Mutating a nanobody against a Clostridiaceae nucleotidyltransferase

The target is a nucleotidyltransferase family protein from Clostridiaceae, possibly a single domain of it.

Target sequence: MQLINQLKEKRNEIHRIAKLYGVVKLCLFGSVVREEDNENSDVDFLVEFEEGRTLFDLIRLKQDLESLLNKPVDVVTEKSLHPLLREKIEIEAVQI

Starting nanobody, numbered sequentially along the chain: EVQLVESGGGLVQAGGSLRLSCVASGISIEGHILAWYRQPPGNERDWVATIISTRGYYADSVKGRFTVSRDNAKNTLYLQMNSLEPEDTATYYCWDGDIEIWGQGTLVTVSS

Predicted structure:
């Protein structure tokens, strides 16, 4: 089963976990969206947190998603990206 | 105390190469979004490269010449700079996007 399809099947669980840590916008990007992923690829999420969330929320979100998906996960926020890079990532990003 | 410390800058002739290092202390950089910026003399700080996990993203002006990488075991971010040009002269800064801190900078001077 393609990784993107596995993620779609777990969409409800992914959103439940994301809401626990205050995520208000959740997108996929990177090799999974481009269907260039392999067994060693990370799953890349672009996220926006509600106000007042900290690095601990990011770390816990990453850990819980890794446990759910049994794959390495990257959690990337808009503030961590230069505007030019953010624009490039947002062009391919797919809301989940 | 959390710190990022750049090193490896210096004077190099055009066409040359340098490798910059950024060593983090007080926190592990594993999983962090890390970047290099540079500030040419008399100008604003410009984005150079960002690394997400092992994937590098680059400004157009350095693409193909610079490579960003990381070694999580050494808690270190690297920038390999090849085919250097005089316009690459700048103070280079590393930046951790997850905790939003900057290094002190290391000066690179490229002579013609």

All structures and effects described here are predictions from computation, and none has been measured in the laboratory.

The first candidate carries Glu100Met in the nanobody's CDR3, and its predicted binding is much weaker than that of the starting design, which remains the parent sequence. Glu100 forms a salt bridge with target Lys79, whereas the mutant cannot be placed reliably on the target. Methionine is probably a poor neighbor for the lysine because it offers neither a charge nor a strongly polar group.

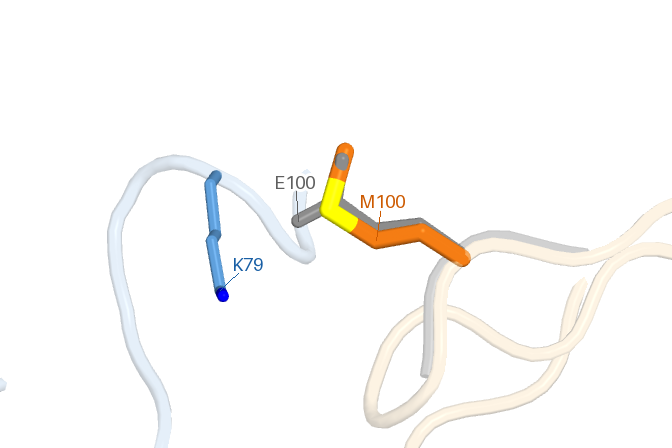
Glu100Met, laid onto the parent's pose beside Lys79, with the old side chain in gray, the new one in orange and target residues in blue. Throughout, dashed lines are the polar contacts of just the one model drawn; the text follows the consensus of the predictions, so the two can differ.

Asp98Glu, also in CDR3, sends computed binding sharply down. Asp98 only grazes target Leu55, Lys79 and Ser80, yet lengthening it by one methylene leaves the model without a dependable complex. Such light contacts do not explain the loss, although a longer acid may sit badly beside the leucine. The mutation is discarded.

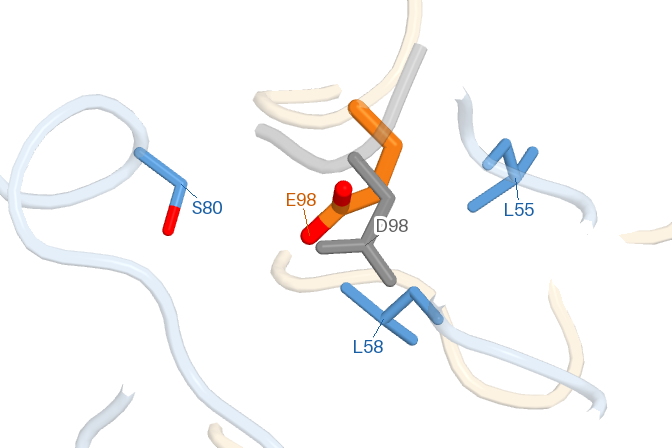
Asp98Glu near target Leu55, Leu58 and Ser80.

In CDR2, Ser53His gives a far poorer predicted binder. The parent's serine makes a hydrogen bond to Asp42 in a target loop, and with histidine no convincing binding mode emerges. An imidazole can also donate hydrogen bonds, but it may need more room than this site allows.

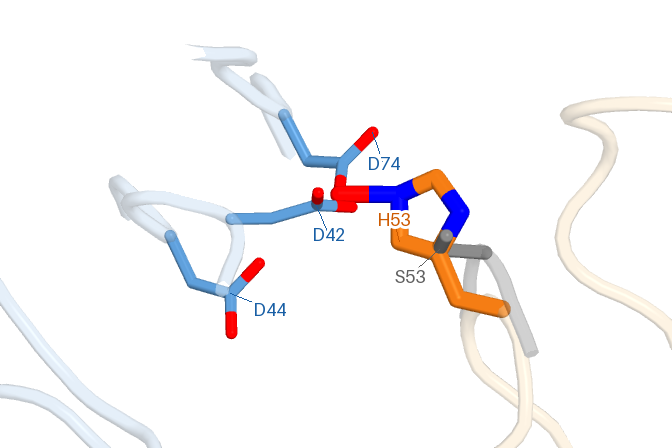
Ser53His with target Asp42, Asp44 and Asp74.

With Ser53Asn, predicted binding is again much weaker, and the parent keeps its serine. Asparagine is smaller than histidine and could in principle preserve the hydrogen bond to target Asp42, but the arrangement of the complex becomes uncertain. Even a modest increase in size seems hard to accommodate.

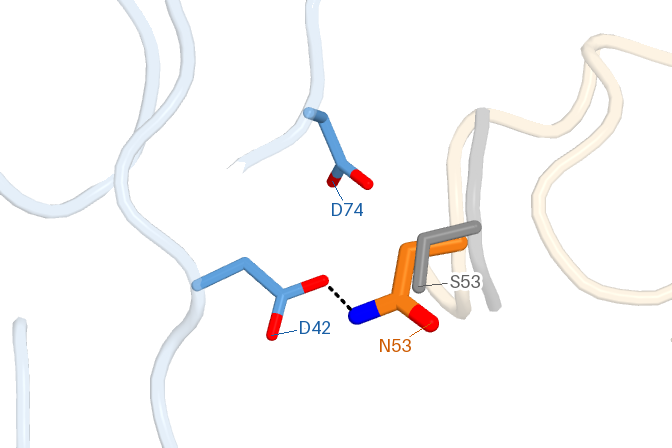
Ser53Asn with target Asp42 and Asp74.

Tyr57Asn, further along CDR2, lowers computed binding greatly and is set aside. The tyrosine rests against Leu85 on a target helix, while the asparagine candidate has no trustworthy placement. A short amide is presumably unable to cover the leucine as a broad aromatic ring does.

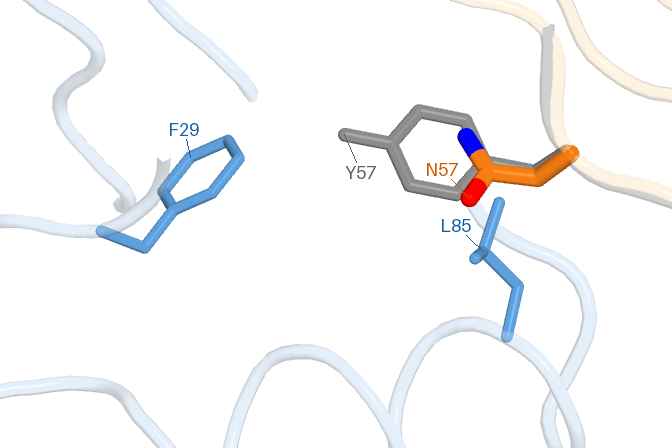
Tyr57Asn, laid onto the parent's pose, with target Phe29 and Leu85.

The next candidate, Ser53Gly, is a better predicted binder and becomes the parent sequence. It gives up the hydrogen bond to target Asp42 and retains only faint contact with Asp42 and Asp74. Together with the histidine and asparagine results, this suggests that clearance or backbone freedom matters more here than a side-chain hydrogen bond. Glycine supplies both.

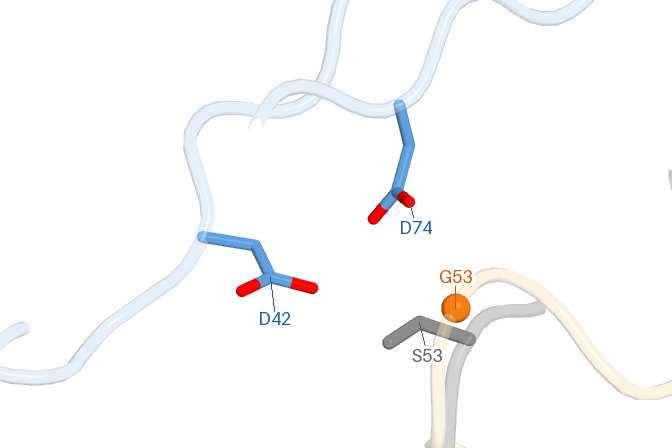
Ser53Gly beside target Asp42 and Asp74.

Computed binding goes up with Asp98Thr, which joins Gly53 in the parent sequence. In the Gly53 background, Asp98 makes a backbone hydrogen bond to target Lys79. The threonine instead brushes Leu55, Leu58 and Ser80, while across the interface the backbone of nanobody Gly53 gains a hydrogen bond to target Asp74. A compact, neutral side chain may suit the neighboring leucines better than either acid, though the benefit could also come from the adjustment at CDR2.

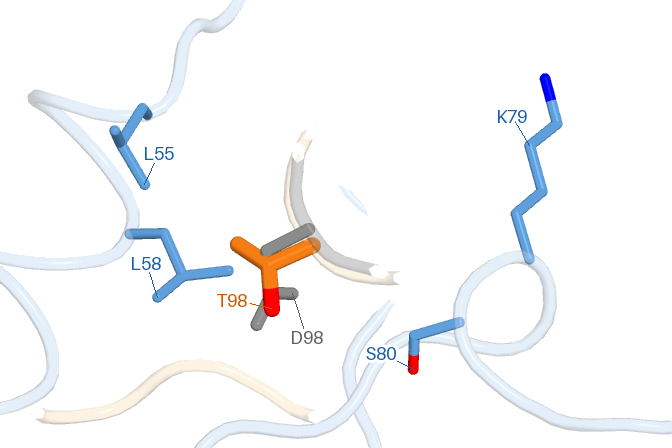
Asp98Thr among target Leu55, Leu58, Lys79 and Ser80.

Thr54Arg in CDR2 leaves predicted binding about the same and is not adopted. Threonine and arginine both make only marginal contact with target Asp42. The added positive charge forms no salt bridge, a reminder that a nearby acid is no guarantee of an ion pair.

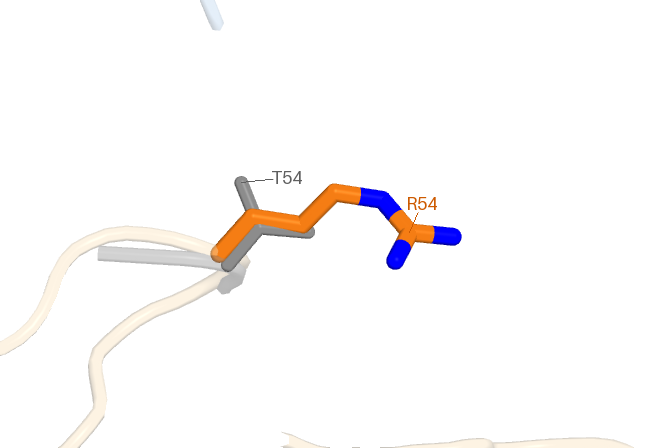
Thr54Arg, with no target residue close enough to be drawn.

In CDR1, Ile33Ser makes predicted binding much weaker, so the isoleucine stays. Ile33 lies against target Val76 and Ser80, both of which the serine scarcely reaches. The likely cost is the loss of close packing when a branched side chain is cut back this far.

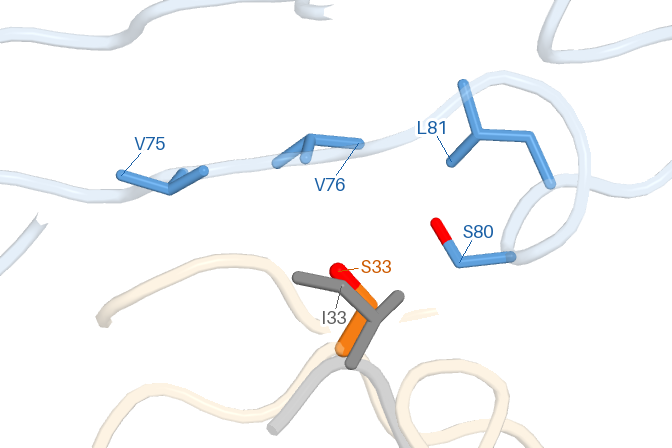
Ile33Ser with target Val75, Val76, Ser80 and Leu81.

Ile33Tyr is also a much poorer predicted binder and is dropped. The tyrosine keeps the contacts with target Val76 and Ser80 and adds hydrogen bonds to Ser80 and Thr77, including the latter's backbone. Elsewhere, nanobody Trp47 meets target Leu84, and nanobody Lys63 comes close to the like-charged target Lys88. These distant changes suggest that the large ring shifts the whole binder, at a cost that the new hydrogen bonds do not repay.

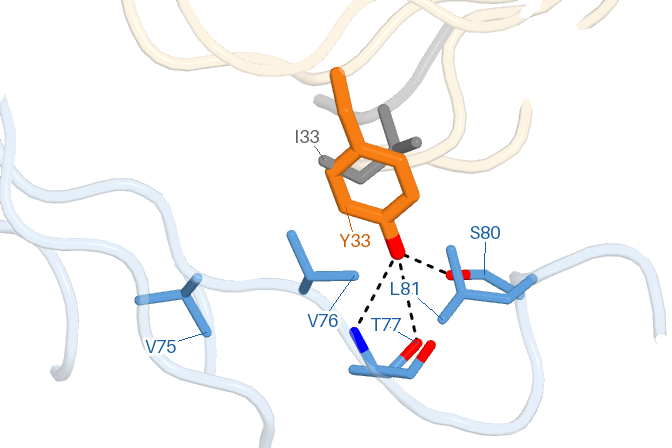
Ile33Tyr with target Val76, Thr77, Ser80 and Leu81.

Computed binding is essentially unchanged by Ile27Leu in CDR1, and the parent retains Ile27. The isoleucine sits against target Leu55, which its isomer touches only lightly. The salt bridge from nanobody Arg55 to target Asp44 also disappears. Neither the closer contact nor that ion pair appears decisive.

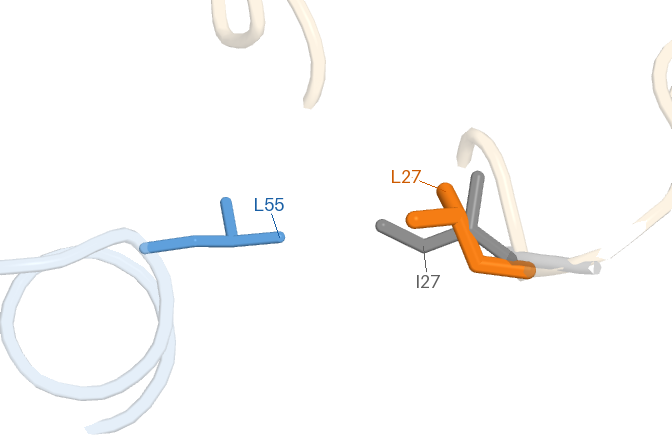
Ile27Leu next to target Leu55.

With Gly97Leu in CDR3, computed binding falls steeply, and the glycine is kept. Gly97 just skims target Lys79 and Ser80, whereas leucine presses against Ser80. Nanobody Ile33 loses its own contact with Ser80, and Gly53 loses its backbone hydrogen bond to Asp74. Meanwhile, nanobody Trp47 gains contact with target Leu84 and Lys88, and Tyr57 with target Ile89. The leucine seems to act as a wedge, tilting the binder out of a better fit.

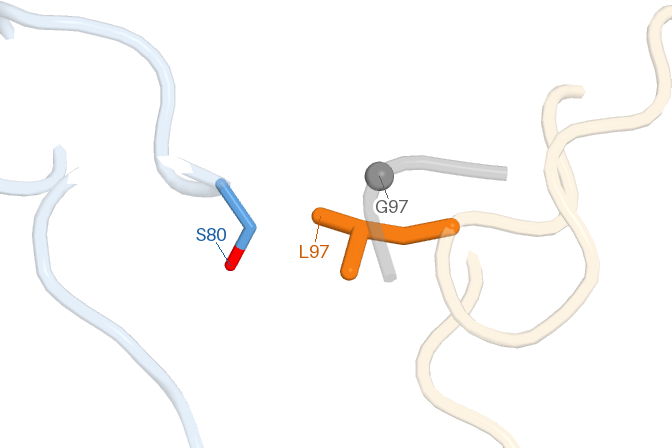
Gly97Leu beside target Ser80.

Predicted binding is far weaker for Gly53Lys, which is not carried forward. The lysine lies against target Asp42 and Asp74 and forms a salt bridge with Asp42. However, the backbone hydrogen bond to Asp74 is gone, as is the contact between nanobody Ile52 and Asp74. Even a complementary charge apparently cannot make up for bulk that holds CDR2 away from the target strand.

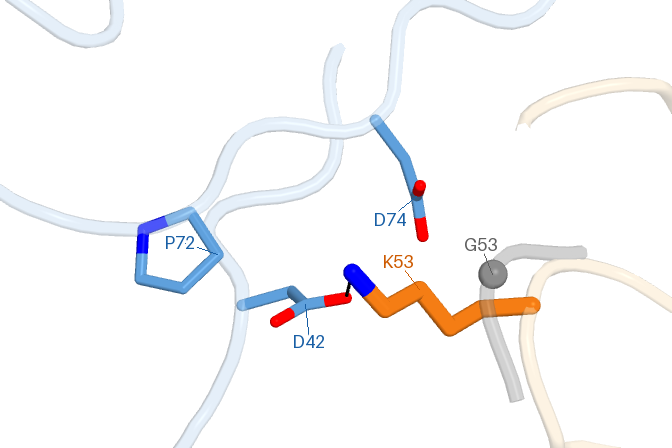
Gly53Lys with target Asp42, Pro72 and Asp74.

Tyr57Thr yields a much poorer predicted binder, leaving the parent unchanged. Once the tyrosine that covers target Leu85 is replaced, the model cannot settle on a complex. Threonine has a methyl group that asparagine lacks, but both are short and polar, so the ring's size and nonpolar surface are probably what count.

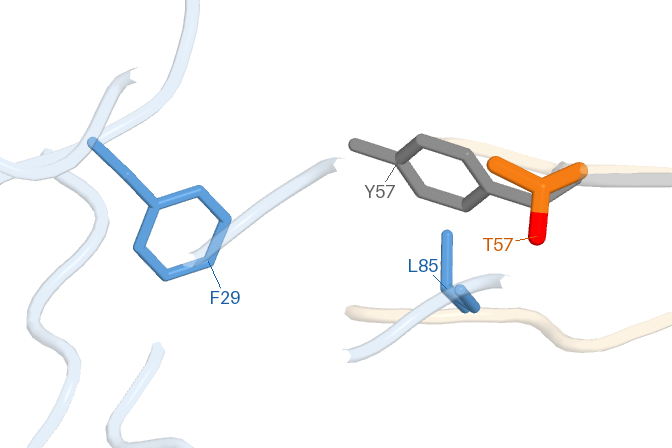
Tyr57Thr, laid onto the parent's pose, with target Phe29 and Leu85.

Ile99Val in CDR3 has little effect on computed binding, and Ile99 is retained. Both residues nestle against target Leu55. Valine preserves the branched, hydrophobic character of isoleucine, and the missing carbon seems dispensable.

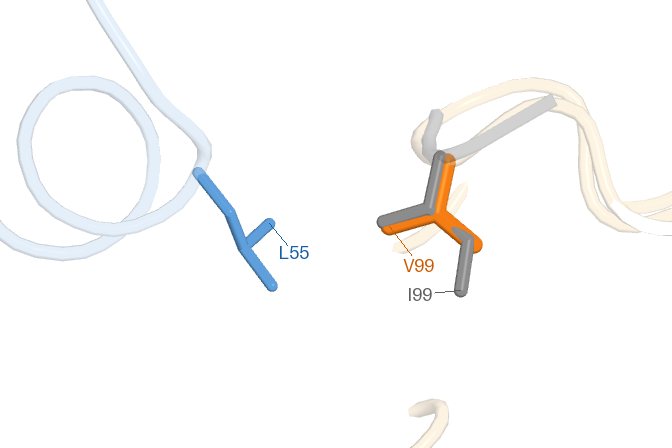
Ile99Val against target Leu55.

For Ile33Thr, predicted binding is stronger, and this candidate becomes the parent sequence, carrying Gly53 and Thr98 with it. Threonine keeps the packing against target Ser80 but gives up that against Val76, while nanobody Glu100 now lies closely along target Lys79. Like isoleucine, threonine branches at the beta carbon, but it is smaller and more polar. It may fill the space that serine leaves open while letting CDR3 draw closer, without the displacement suspected for tyrosine.

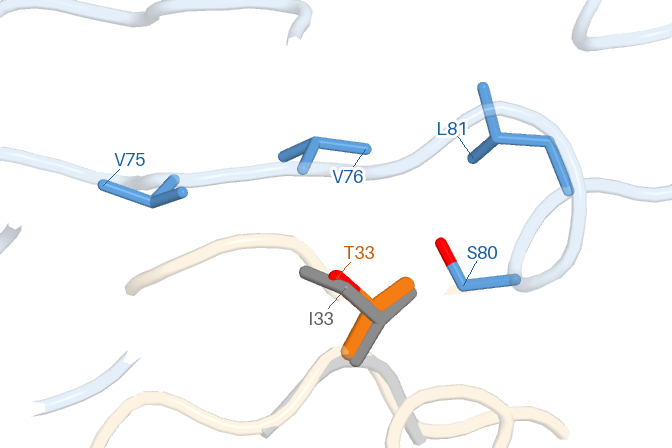
Ile33Thr with target Val75, Val76, Ser80 and Leu81.

Glu100His is about as good a predicted binder as the parent, which keeps its glutamate. Histidine preserves the packing against target Lys79 but loses the salt bridge, so the ion pair is not essential in this background. The large loss with methionine may reflect a need for a polar side chain, or a starting design that depended more heavily on the bridge. Because the parents differ, the two explanations cannot be separated.

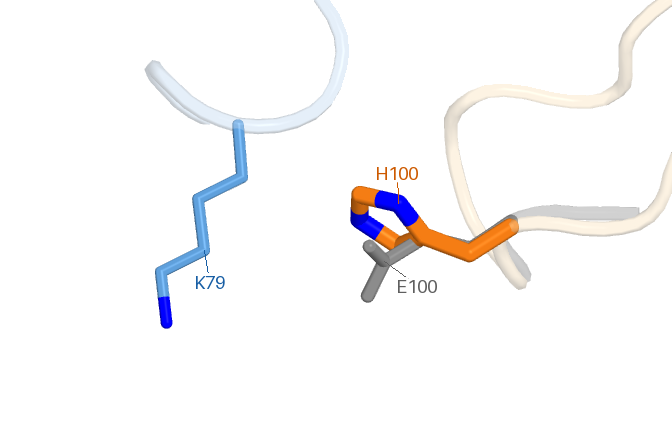
Glu100His alongside target Lys79.

Gly97Met brings computed binding far down and is discarded. In place of glycine's slight contact with target Lys79 and Ser80, the model finds no reliable way to seat the binder. Methionine is more flexible than leucine, yet fares badly too, suggesting that this position lacks room for a sizable side chain or needs glycine's backbone freedom.

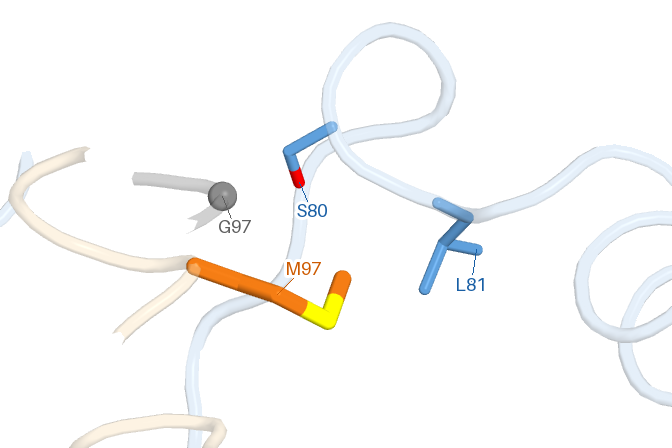
Gly97Met with target Ser80 and Leu81.

The best design overall is Ile33Thr/Ser53Gly/Asp98Thr. Its predicted binding is much stronger than that of the starting nanobody, and its interface is modelled with confidence.

Final sequence: EVQLVESGGGLVQAGGSLRLSCVASGISIEGHTLAWYRQPPGNERDWVATIIGTRGYYADSVKGRFTVSRDNAKNTLYLQMNSLEPEDTATYYCWDGTIEIWGQGTLVTVSS

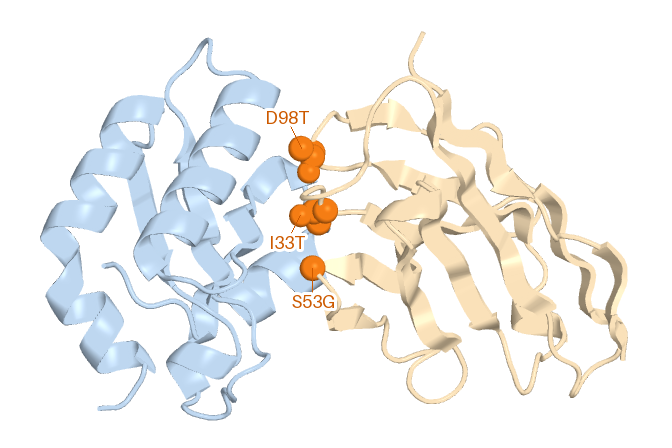
The final complex, with the target in pale blue, the nanobody in pale orange and the side chains that differ from the start as orange spheres.

For this target, the predictions favor a binder that covers the hydrophobic patches and stays compact where the two surfaces come close. Nanobody Tyr57, Thr50 and Trp47 cover target Leu85, Trp47 and Tyr37 meet His82, and Ile52 lies against Phe29, Asp74 and Val76. Of these nanobody positions only 57 is varied, and it favors the aromatic ring over short polar side chains. Target Leu55 is met by Ile27, His32 and Ile99, with similar aliphatic residues tolerated at 27 and 99.

Around target Lys79 and Ser80, the favored nanobody residues are a small, branched threonine at 33, glycine at 97, a neutral threonine at 98, whose backbone hydrogen bonds to Lys79 in the final model, and glutamate or histidine at 100. Near target Asp42 and Asp74, position 53 does best with no side chain at all. The changes to avoid are bulk at 33, 53 or 97, trimming 33 to serine, a longer acid at 98, loss of the ring at 57 and, at least in the starting design, methionine at 100. In these models, a new hydrogen bond or salt bridge is no bargain when it disturbs the surrounding fit.